# Editing a minibinder against a MarR family regulator

The target is a MarR family DNA-binding transcriptional regulator from Eubacteriales, possibly one domain of it: MADIQDDRKLEETITRELFTSFSNVRKLMGKVHSNRVLHPAEFMMLGAIHHGGGKCGEDKGEDCAPGVSISELCKRAHSTKSATSKMLKGLEEKDYIKRITDTRDRRVVYITLTETGNEIIQDSTKRIHEFMEKTIQKMGEEEARNLIHTLNRLYDAMQEVTKESDESSTL

The starting binder has 65 residues: SSSRLSKKERRMVVLLFFFILFLGELGERLERARERDDEDEAEEIREEARIFFSLFDSFFKEILS

Backbone model:
């Protein structure tokens, strides 16, 4: 009886402390990124456009697409053309992307980054990398490795719980 | 010098950074929409989340391959 209540109280305390710690980390991350003009989903969309396009200057012997088709972006985003196009319109208004319509098939629209769009991606990525490198340096290599090991232990524990949740007993 | 991250680790760090940031924003934005009883705004937020998590998963798989 008393031991069960003590265990439950300890688990509730640990859970509360864990959420508090994550919340503090998230708040600091918000300050580093700060509310420029990009929501995280918009950053991901720019990344998808960047990764999928920009190959024409490297290939001289073959035709290459002038950018990423809206169809391809919808597939990667598992989203409707309406929702995807709405986000792309916002990015176009910010001058981060531009649209290229195929004159032979007006249903095909290609998307590519503007110079400003490329700069935003590179600047954001650089700031995040520098912030995290400095953070790890201040923690020290040993403590950073301890964090990684603890996260791996957390993964193992979660995996065990999922196996126990398998009600269809293995025979 | 001794803290240089590999290329895979750098890309993973950026993905995790935005995952944590978005998750916090998502919760706050959905709660505000619920308090206003604004189902249209809530649906827009859910559509944005679908885009984010789908692209996140795509990049995550790409890095691990």
């Amino acid at each position: 009886m008393a031991d069960i209540q003590d265990d439950r109280k300890l688990e509730e305390t640990i859970t509360r402390e864990l959420f508090t710690s994550f919340s503090n980390v998230r708040k600091l991350m918000g300050k580093v990124h700060s509310n420029r003009v990009l929501h995280p989903a918009e950053f991901m969309m720019l990344g998808a456009i960047h990764h999928g396009g920009g190959k024409c200057g490297e290939d001289k012997g073959e035709d290459c697409a002038p950018g990423v088709s809206i169809s391809e972006l919808c597939k990667r985003a598992h989203s409707t053309k309406s929702a995807t196009s709405k986000m792309l319109k916002g990015l176009e208004e910010k001058d981060y992307i531009k649209r290229i319509t195929d004159t032979r098939d007006r249903r095909v629209v290609y998307i590519t980054l503007t110079e400003t769009g490329n700069e935003i991606i590179q600047d954001s990525t650089k700031r995040i990398h520098e912030f995290m490198e400095k953070t790890i340096q201040k923690m020290g290599e040993e403590e950073a490795r301890n964090l990684i090991h603890t996260l791996n232990r957390l993964y193992d524990a979660m995996q065990e719980v999922t196996k126990e949740s398998d009600e269809s007993s293995t025979l | 010098s001794s803290s240089r991250l590999s290329k895979k680790e750098r890309r993973m760090v950026v993905l995790l950074f935005f995952f944590i940031l978005f998750l916090g924003e998502l919760g706050e934005r959905l709660e505000r929409a619920r308090e206003r009883d604004d189902e249209d705004e809530a649906e827009e937020i859910r559509e944005e989340a679908r885009i984010f998590f789908s692209l996140f998963d795509s990049f995550f798989k790409e890095i691990l391959s």

The site is largely helical. The binder's first helix lies against target M29, H33, P40 and I128, and its second runs across target M44, A48 and R76 to M87. None of these binders has been made or tested, so every structure and binding effect is a prediction. Each mutant is compared with its parent, the best design so far.

## The N-terminus and the surface around target M44

Problem: Tighter or looser binding after S2F?

Solution: Neither, really, by prediction. Binder S2, in a loop, has no lasting target contact. Phenylalanine reaches target E133 and I136, but this peripheral patch seems to add little. The edit is set aside.

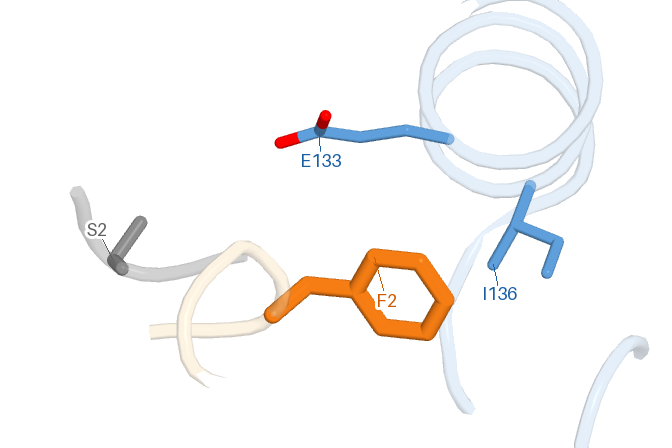
S2F beside target E133 and I136, with the old binder laid onto the new pose; close-ups show old side chains gray, new ones orange and target residues blue. Throughout, dashed lines are the polar contacts of just the one model drawn; the text goes by what most predictions agree on, which may be fewer bonds.

Problem: Would R50Y, F52K and L55R disrupt binding?

Solution: Yes, severely, by prediction. In the parent's second helix, R50 lies against target H78 and S79, F52 against P40, A41 and M44, and L55 against M44, M45, A48, R76 and A77. The mutant cannot be placed reliably. Burying two positive charges on a mostly nonpolar surface is a plausible cause, though no edit is isolated. The parent stays.

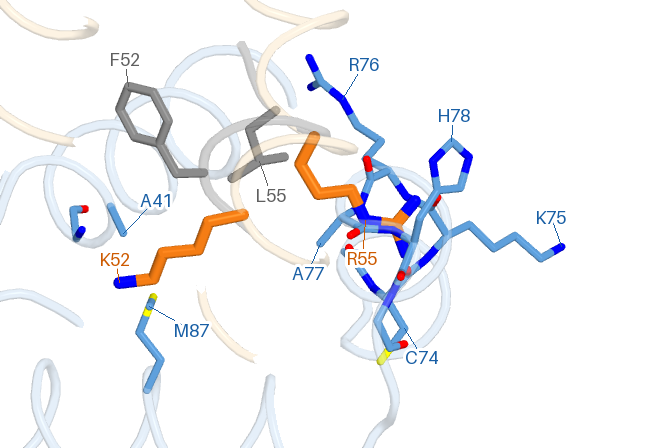
L55R and F52K near target A41, R76, A77 and M87, with the mutant laid onto the parent's pose.

Problem: What happens to binding in the L55M mutant?

Solution: It likely goes down, so leucine stays. Methionine touches the same target residues, but binder S58 loses its hydrogen bond to target R76 and binder E25 leaves target P40. Leucine's compact, branched shape may seat the helix better.

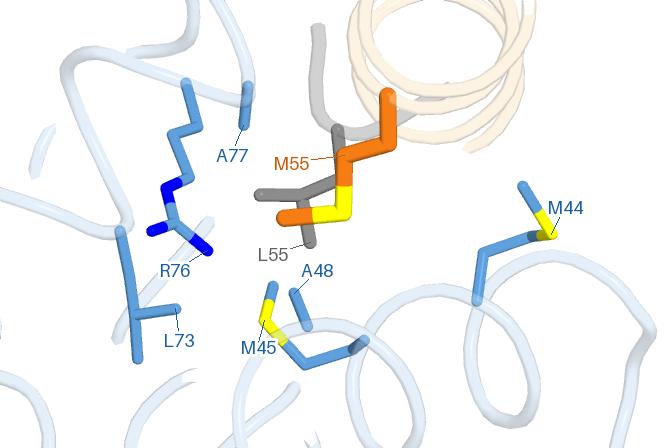
L55M among target M44, M45, A48, R76 and A77.

Problem: What is the expected affinity change for V13K, F22W and F59Y together?

Solution: A decrease, and all are dropped. In the first helix, V13 rests on target M132, whereas lysine only grazes target I148; binder W22 keeps the contact with target P40. In the second, F59 covers target M44, G47, A48 and H51, while tyrosine finds no stable hold. Lost nonpolar packing probably matters, but the blame cannot be divided.

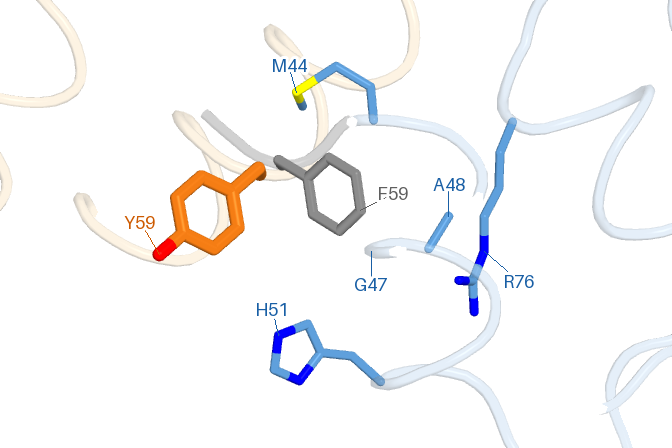
F59Y near target M44, G47, A48 and H51.

Problem: How do V14D, E28W and S54Q alter the way the binder recognises the target?

Solution: Predicted recognition worsens, and the parent stays. Binder V14 sits against target F43, T125 and I128, binder E28 forms a salt bridge with target R26, and binder S54 hydrogen-bonds to the backbone of target A77. The mutant has no trustworthy pose. A buried aspartate, a missing charge pair or crowding at 54 could each contribute.

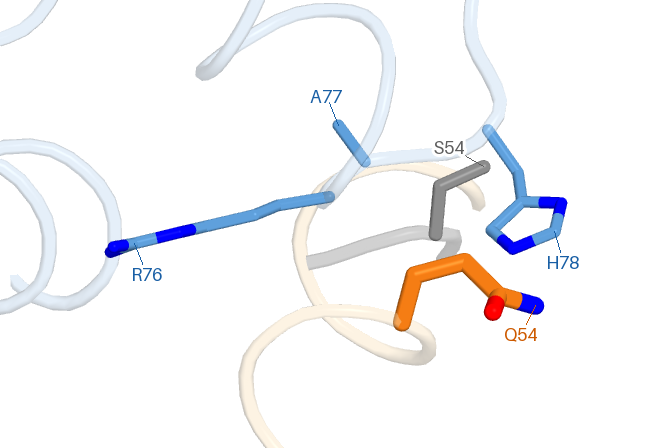
S54Q beside target R76, A77 and H78.

## Along the second helix

Problem: True or false: compared with the parent, E44R changes binding very little.

Solution: True, as modelled. Binder E44 forms a salt bridge with target K86, and arginine has no regular partner. The bridge may be worth little because water competes for exposed charges. The edit is not kept.

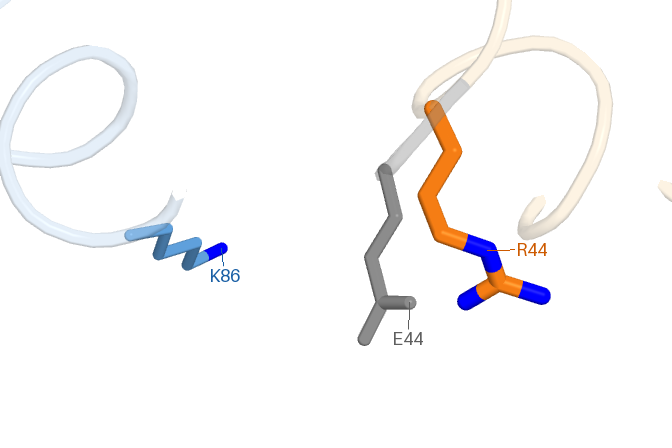
E44R near target K86.

Problem: Tighter or looser binding after L55W?

Solution: Looser, by prediction. Tryptophan trades target M45 for L73, while binder I51, S54 and F56 lose contacts with target A77, H78 and M44, respectively. The large ring probably displaces its neighbours. As with methionine, being hydrophobic is not enough, and leucine stays.

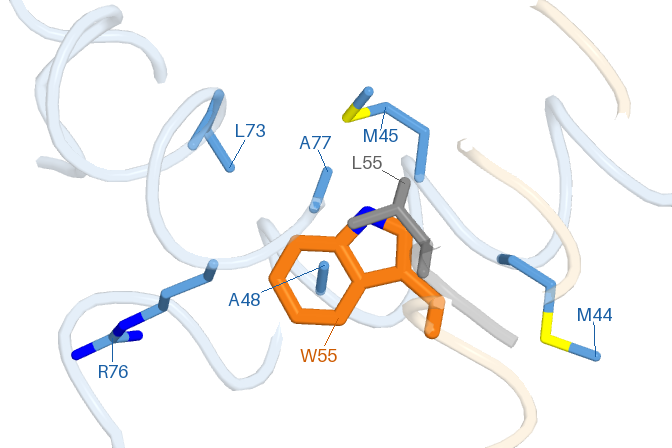
L55W among target M44, M45, A48, L73 and A77.

Problem: Would L64R disrupt binding?

Solution: No, it is predicted to enhance binding. Near the end of the second helix, L64 has no persistent contact, whereas arginine forms a salt bridge with target D156. Binder E9 also pairs with target R145, and binder L16 meets target L151. The long, charged side chain may draw the binder toward this stretch of the target. L64R joins the parent.

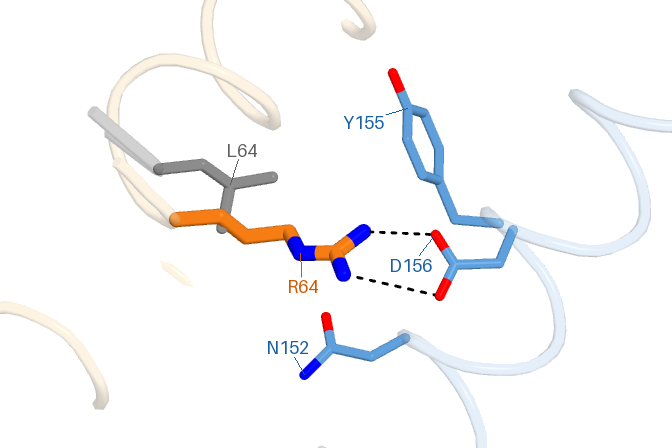
L64R beside target N152, Y155 and D156.

## Nonpolar contacts on both helices

Problem: What happens to binding in the L23K mutant?

Solution: It likely goes down. In the first helix, L23 lies against target F22, and lysine gives up that contact. The aromatic ring appears to prefer a nonpolar neighbour, so leucine stays.

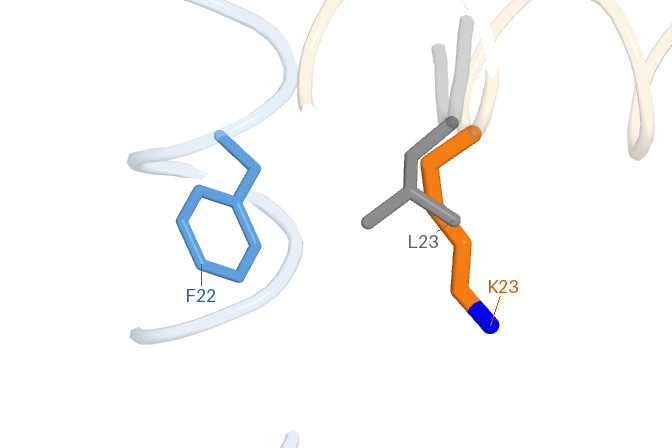
L23K beside target F22.

Problem: What is the expected affinity change for L15R, E25S and F56Y together?

Solution: A large decrease, and none is kept. Binder L15 rests on target M44, which arginine fails to hold. Binder E25 hydrogen-bonds to target H39 and touches P40, whereas serine merely brushes target R26. Binder Y56 meets target M44 more firmly than phenylalanine does. The losses at 15 and 25 are plausible causes, but cannot be separated.

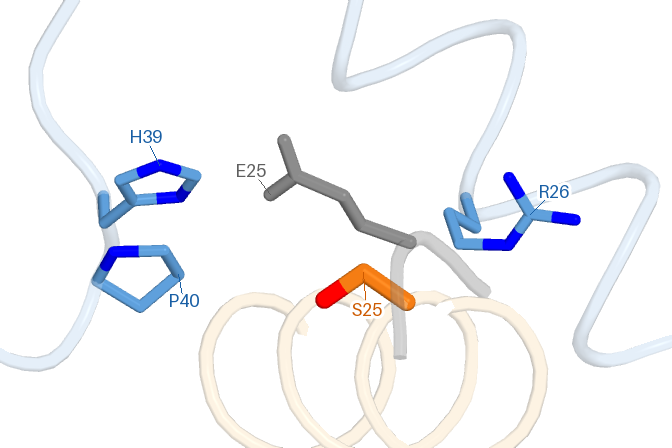
E25S near target R26, H39 and P40.

Problem: How does L21E alter the way the binder recognises the target?

Solution: Predicted recognition is essentially unchanged. Binder L21 lies against target R26 and H33, while glutamate only skims these, M29 and P40. Unlike position 23, this spot has polar neighbours, which may explain its tolerance of charge. The parent stays.

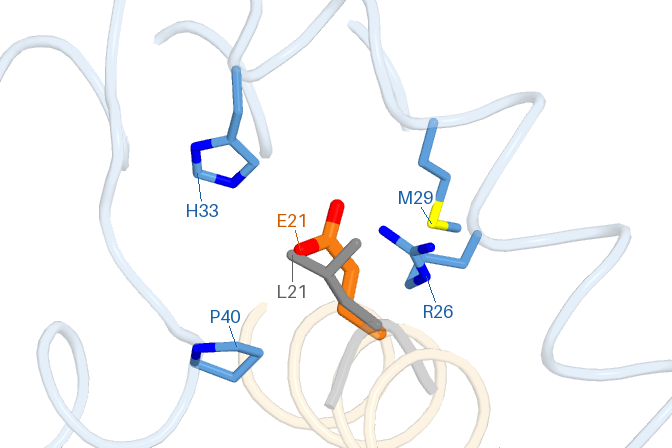
L21E among target R26, M29, H33 and P40.

Problem: True or false: compared with the parent, I51Q changes binding very little.

Solution: True, by prediction. Binder I51 touches target A77, S79, A83 and M87, and glutamine keeps A77 and S79. A new hydrogen bond from binder E47 to target S79 may offset the lost packing. The edit is not adopted.

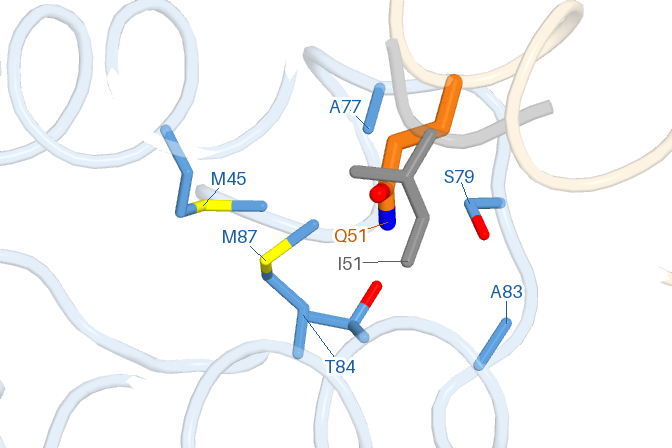
I51Q among target A77, S79, A83 and M87.

## Around target H33, P40 and M87

Problem: Tighter or looser binding after S2F, F17Y and F22Y?

Solution: Much tighter, by prediction, and all are carried forward. Binder Y17 keeps phenylalanine's contacts with target M29, H33 and I128, trades V32 for F131 and M132, and hydrogen-bonds to H33. Binder Y22 adds target H39 to its contact with P40. Binder F2 only grazes target Q137 and makes little difference alone in the earlier mutant. The tyrosines are thus the likelier source, singly or together: a ring with a hydroxyl suits a nonpolar patch bordered by histidine.

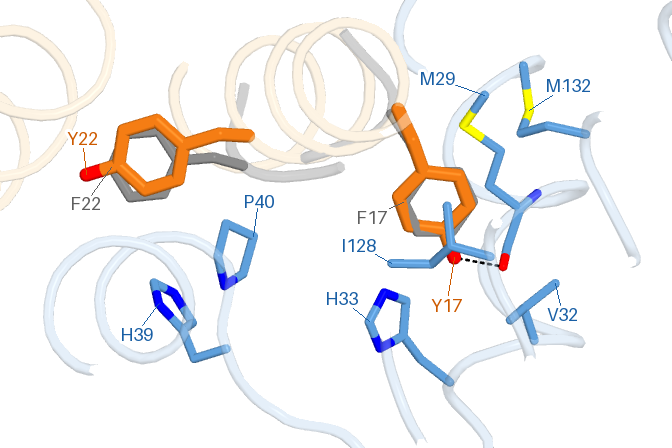
F17Y and F22Y among target M29, H33, H39, P40 and I128.

Problem: Would Y17W, E28Y and F59E disrupt binding?

Solution: Yes, predicted binding weakens, and the parent stays. Binder W17 retains most nonpolar contacts but loses the hydrogen bond to target H33. Binder Y28 forfeits glutamate's links to target S23 and R26. Binder E59 leaves target M44, G47 and A48 and scarcely reaches H51. Any of these losses could matter.

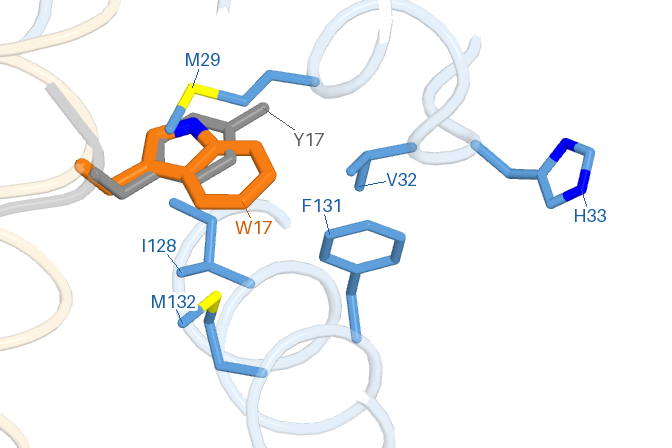
Y17W among target M29, H33, I128 and F131.

Problem: What happens to binding in the I51W mutant?

Solution: It likely goes down, so isoleucine stays. Tryptophan keeps target A77 and M87 but swaps S79 and A83 for A41 and M45. Binder F18, Y22 and E48 lose contacts with target M44, H39 and A41, respectively. Since glutamine is tolerated here, bulk seems more troublesome than polarity.

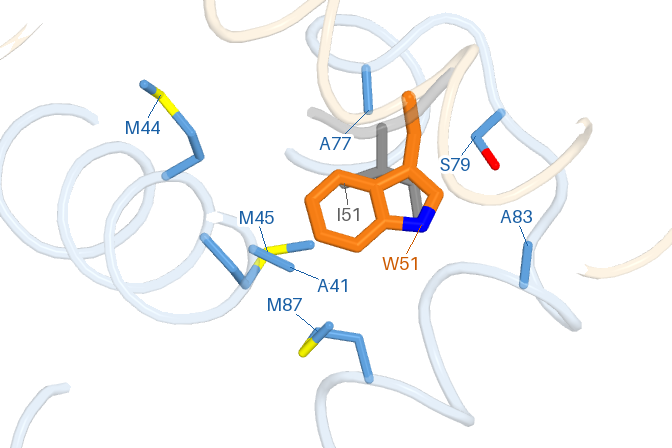
I51W among target A41, M45, A77 and M87.

## The first helix and the surface around target L151

Problem: What is the expected affinity change for F19Y, Y22R and E31D together?

Solution: A large decrease, and all are dropped. Binder F19 lies against target L154, a contact tyrosine loses. Binder R22 still meets target H39 and P40, though without a ring, and binder 31 has no lasting contact either way. A hydroxyl in nonpolar surroundings or the missing ring may be costly, but the contacts do not settle why the drop is so large.

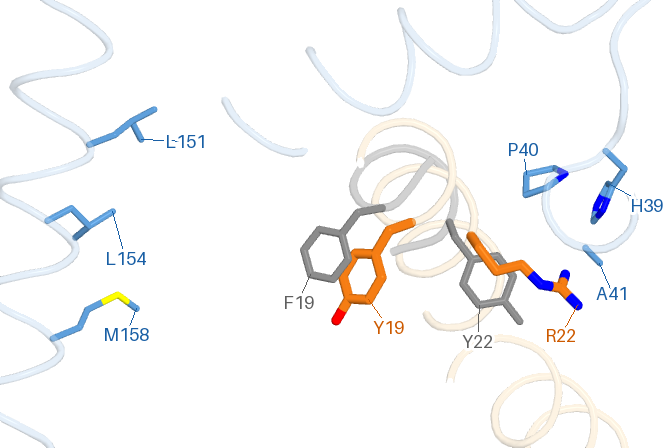
Y22R and F19Y near target H39, P40, L154 and M158.

Problem: How do M12Q, G27Q and S58E alter the way the binder recognises the target?

Solution: Predicted recognition improves, and all are kept. Binder Q12 exchanges methionine's contact with target L151 for a hydrogen bond to N152. Binder Q27 reaches target F19, where glycine offers no side chain. Binder E58 turns serine's hydrogen bond with target R76 into a salt bridge, and neighbouring D57 gains a hydrogen bond to target Q159. Better polar pairing may help, though no edit can claim the gain alone.

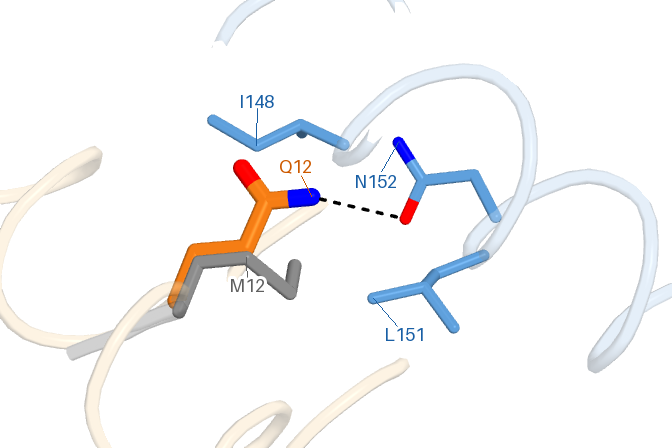
M12Q beside target I148, L151 and N152.

## What this target wants

The best design carries S2F, M12Q, F17Y, F22Y, G27Q, S58E and L64R. It is predicted to bind far better than the start, with a confidently modelled interface: SFSRLSKKERRQVVLLYFFILYLGELQERLERARERDDEDEAEEIREEARIFFSLFDEFFKEIRS

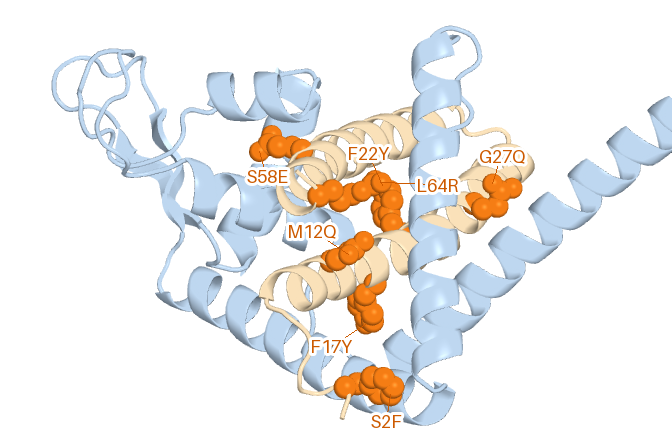
The final complex, with the target pale blue, the binder pale orange and side chains that differ from the start as orange spheres.

The predictions favor a closely fitted nonpolar centre. Binder L55 suits the hollow by target M44, A48 and A77, and binder L23 suits target F22. Binder V14, L15, F18, F19, F52 and F59 supply further packing, though none is tested alone.

At histidine borders, the predictions favor the tyrosine pair at binder 17 and 22, facing target H33 and H39. Around the rim they favor binder R64 opposite target D156 and, as a group, binder Q12, Q27 and E58 by target N152, F19 and R76. Binder positions 2, 21 and 44 look tolerant, and 51 accepts glutamine.

They disfavor tryptophan at binder 51 or 55, methionine at 55 and lysine at 23. Every mutant that puts a charge into the nonpolar centre also fares worse, although each carries other edits too.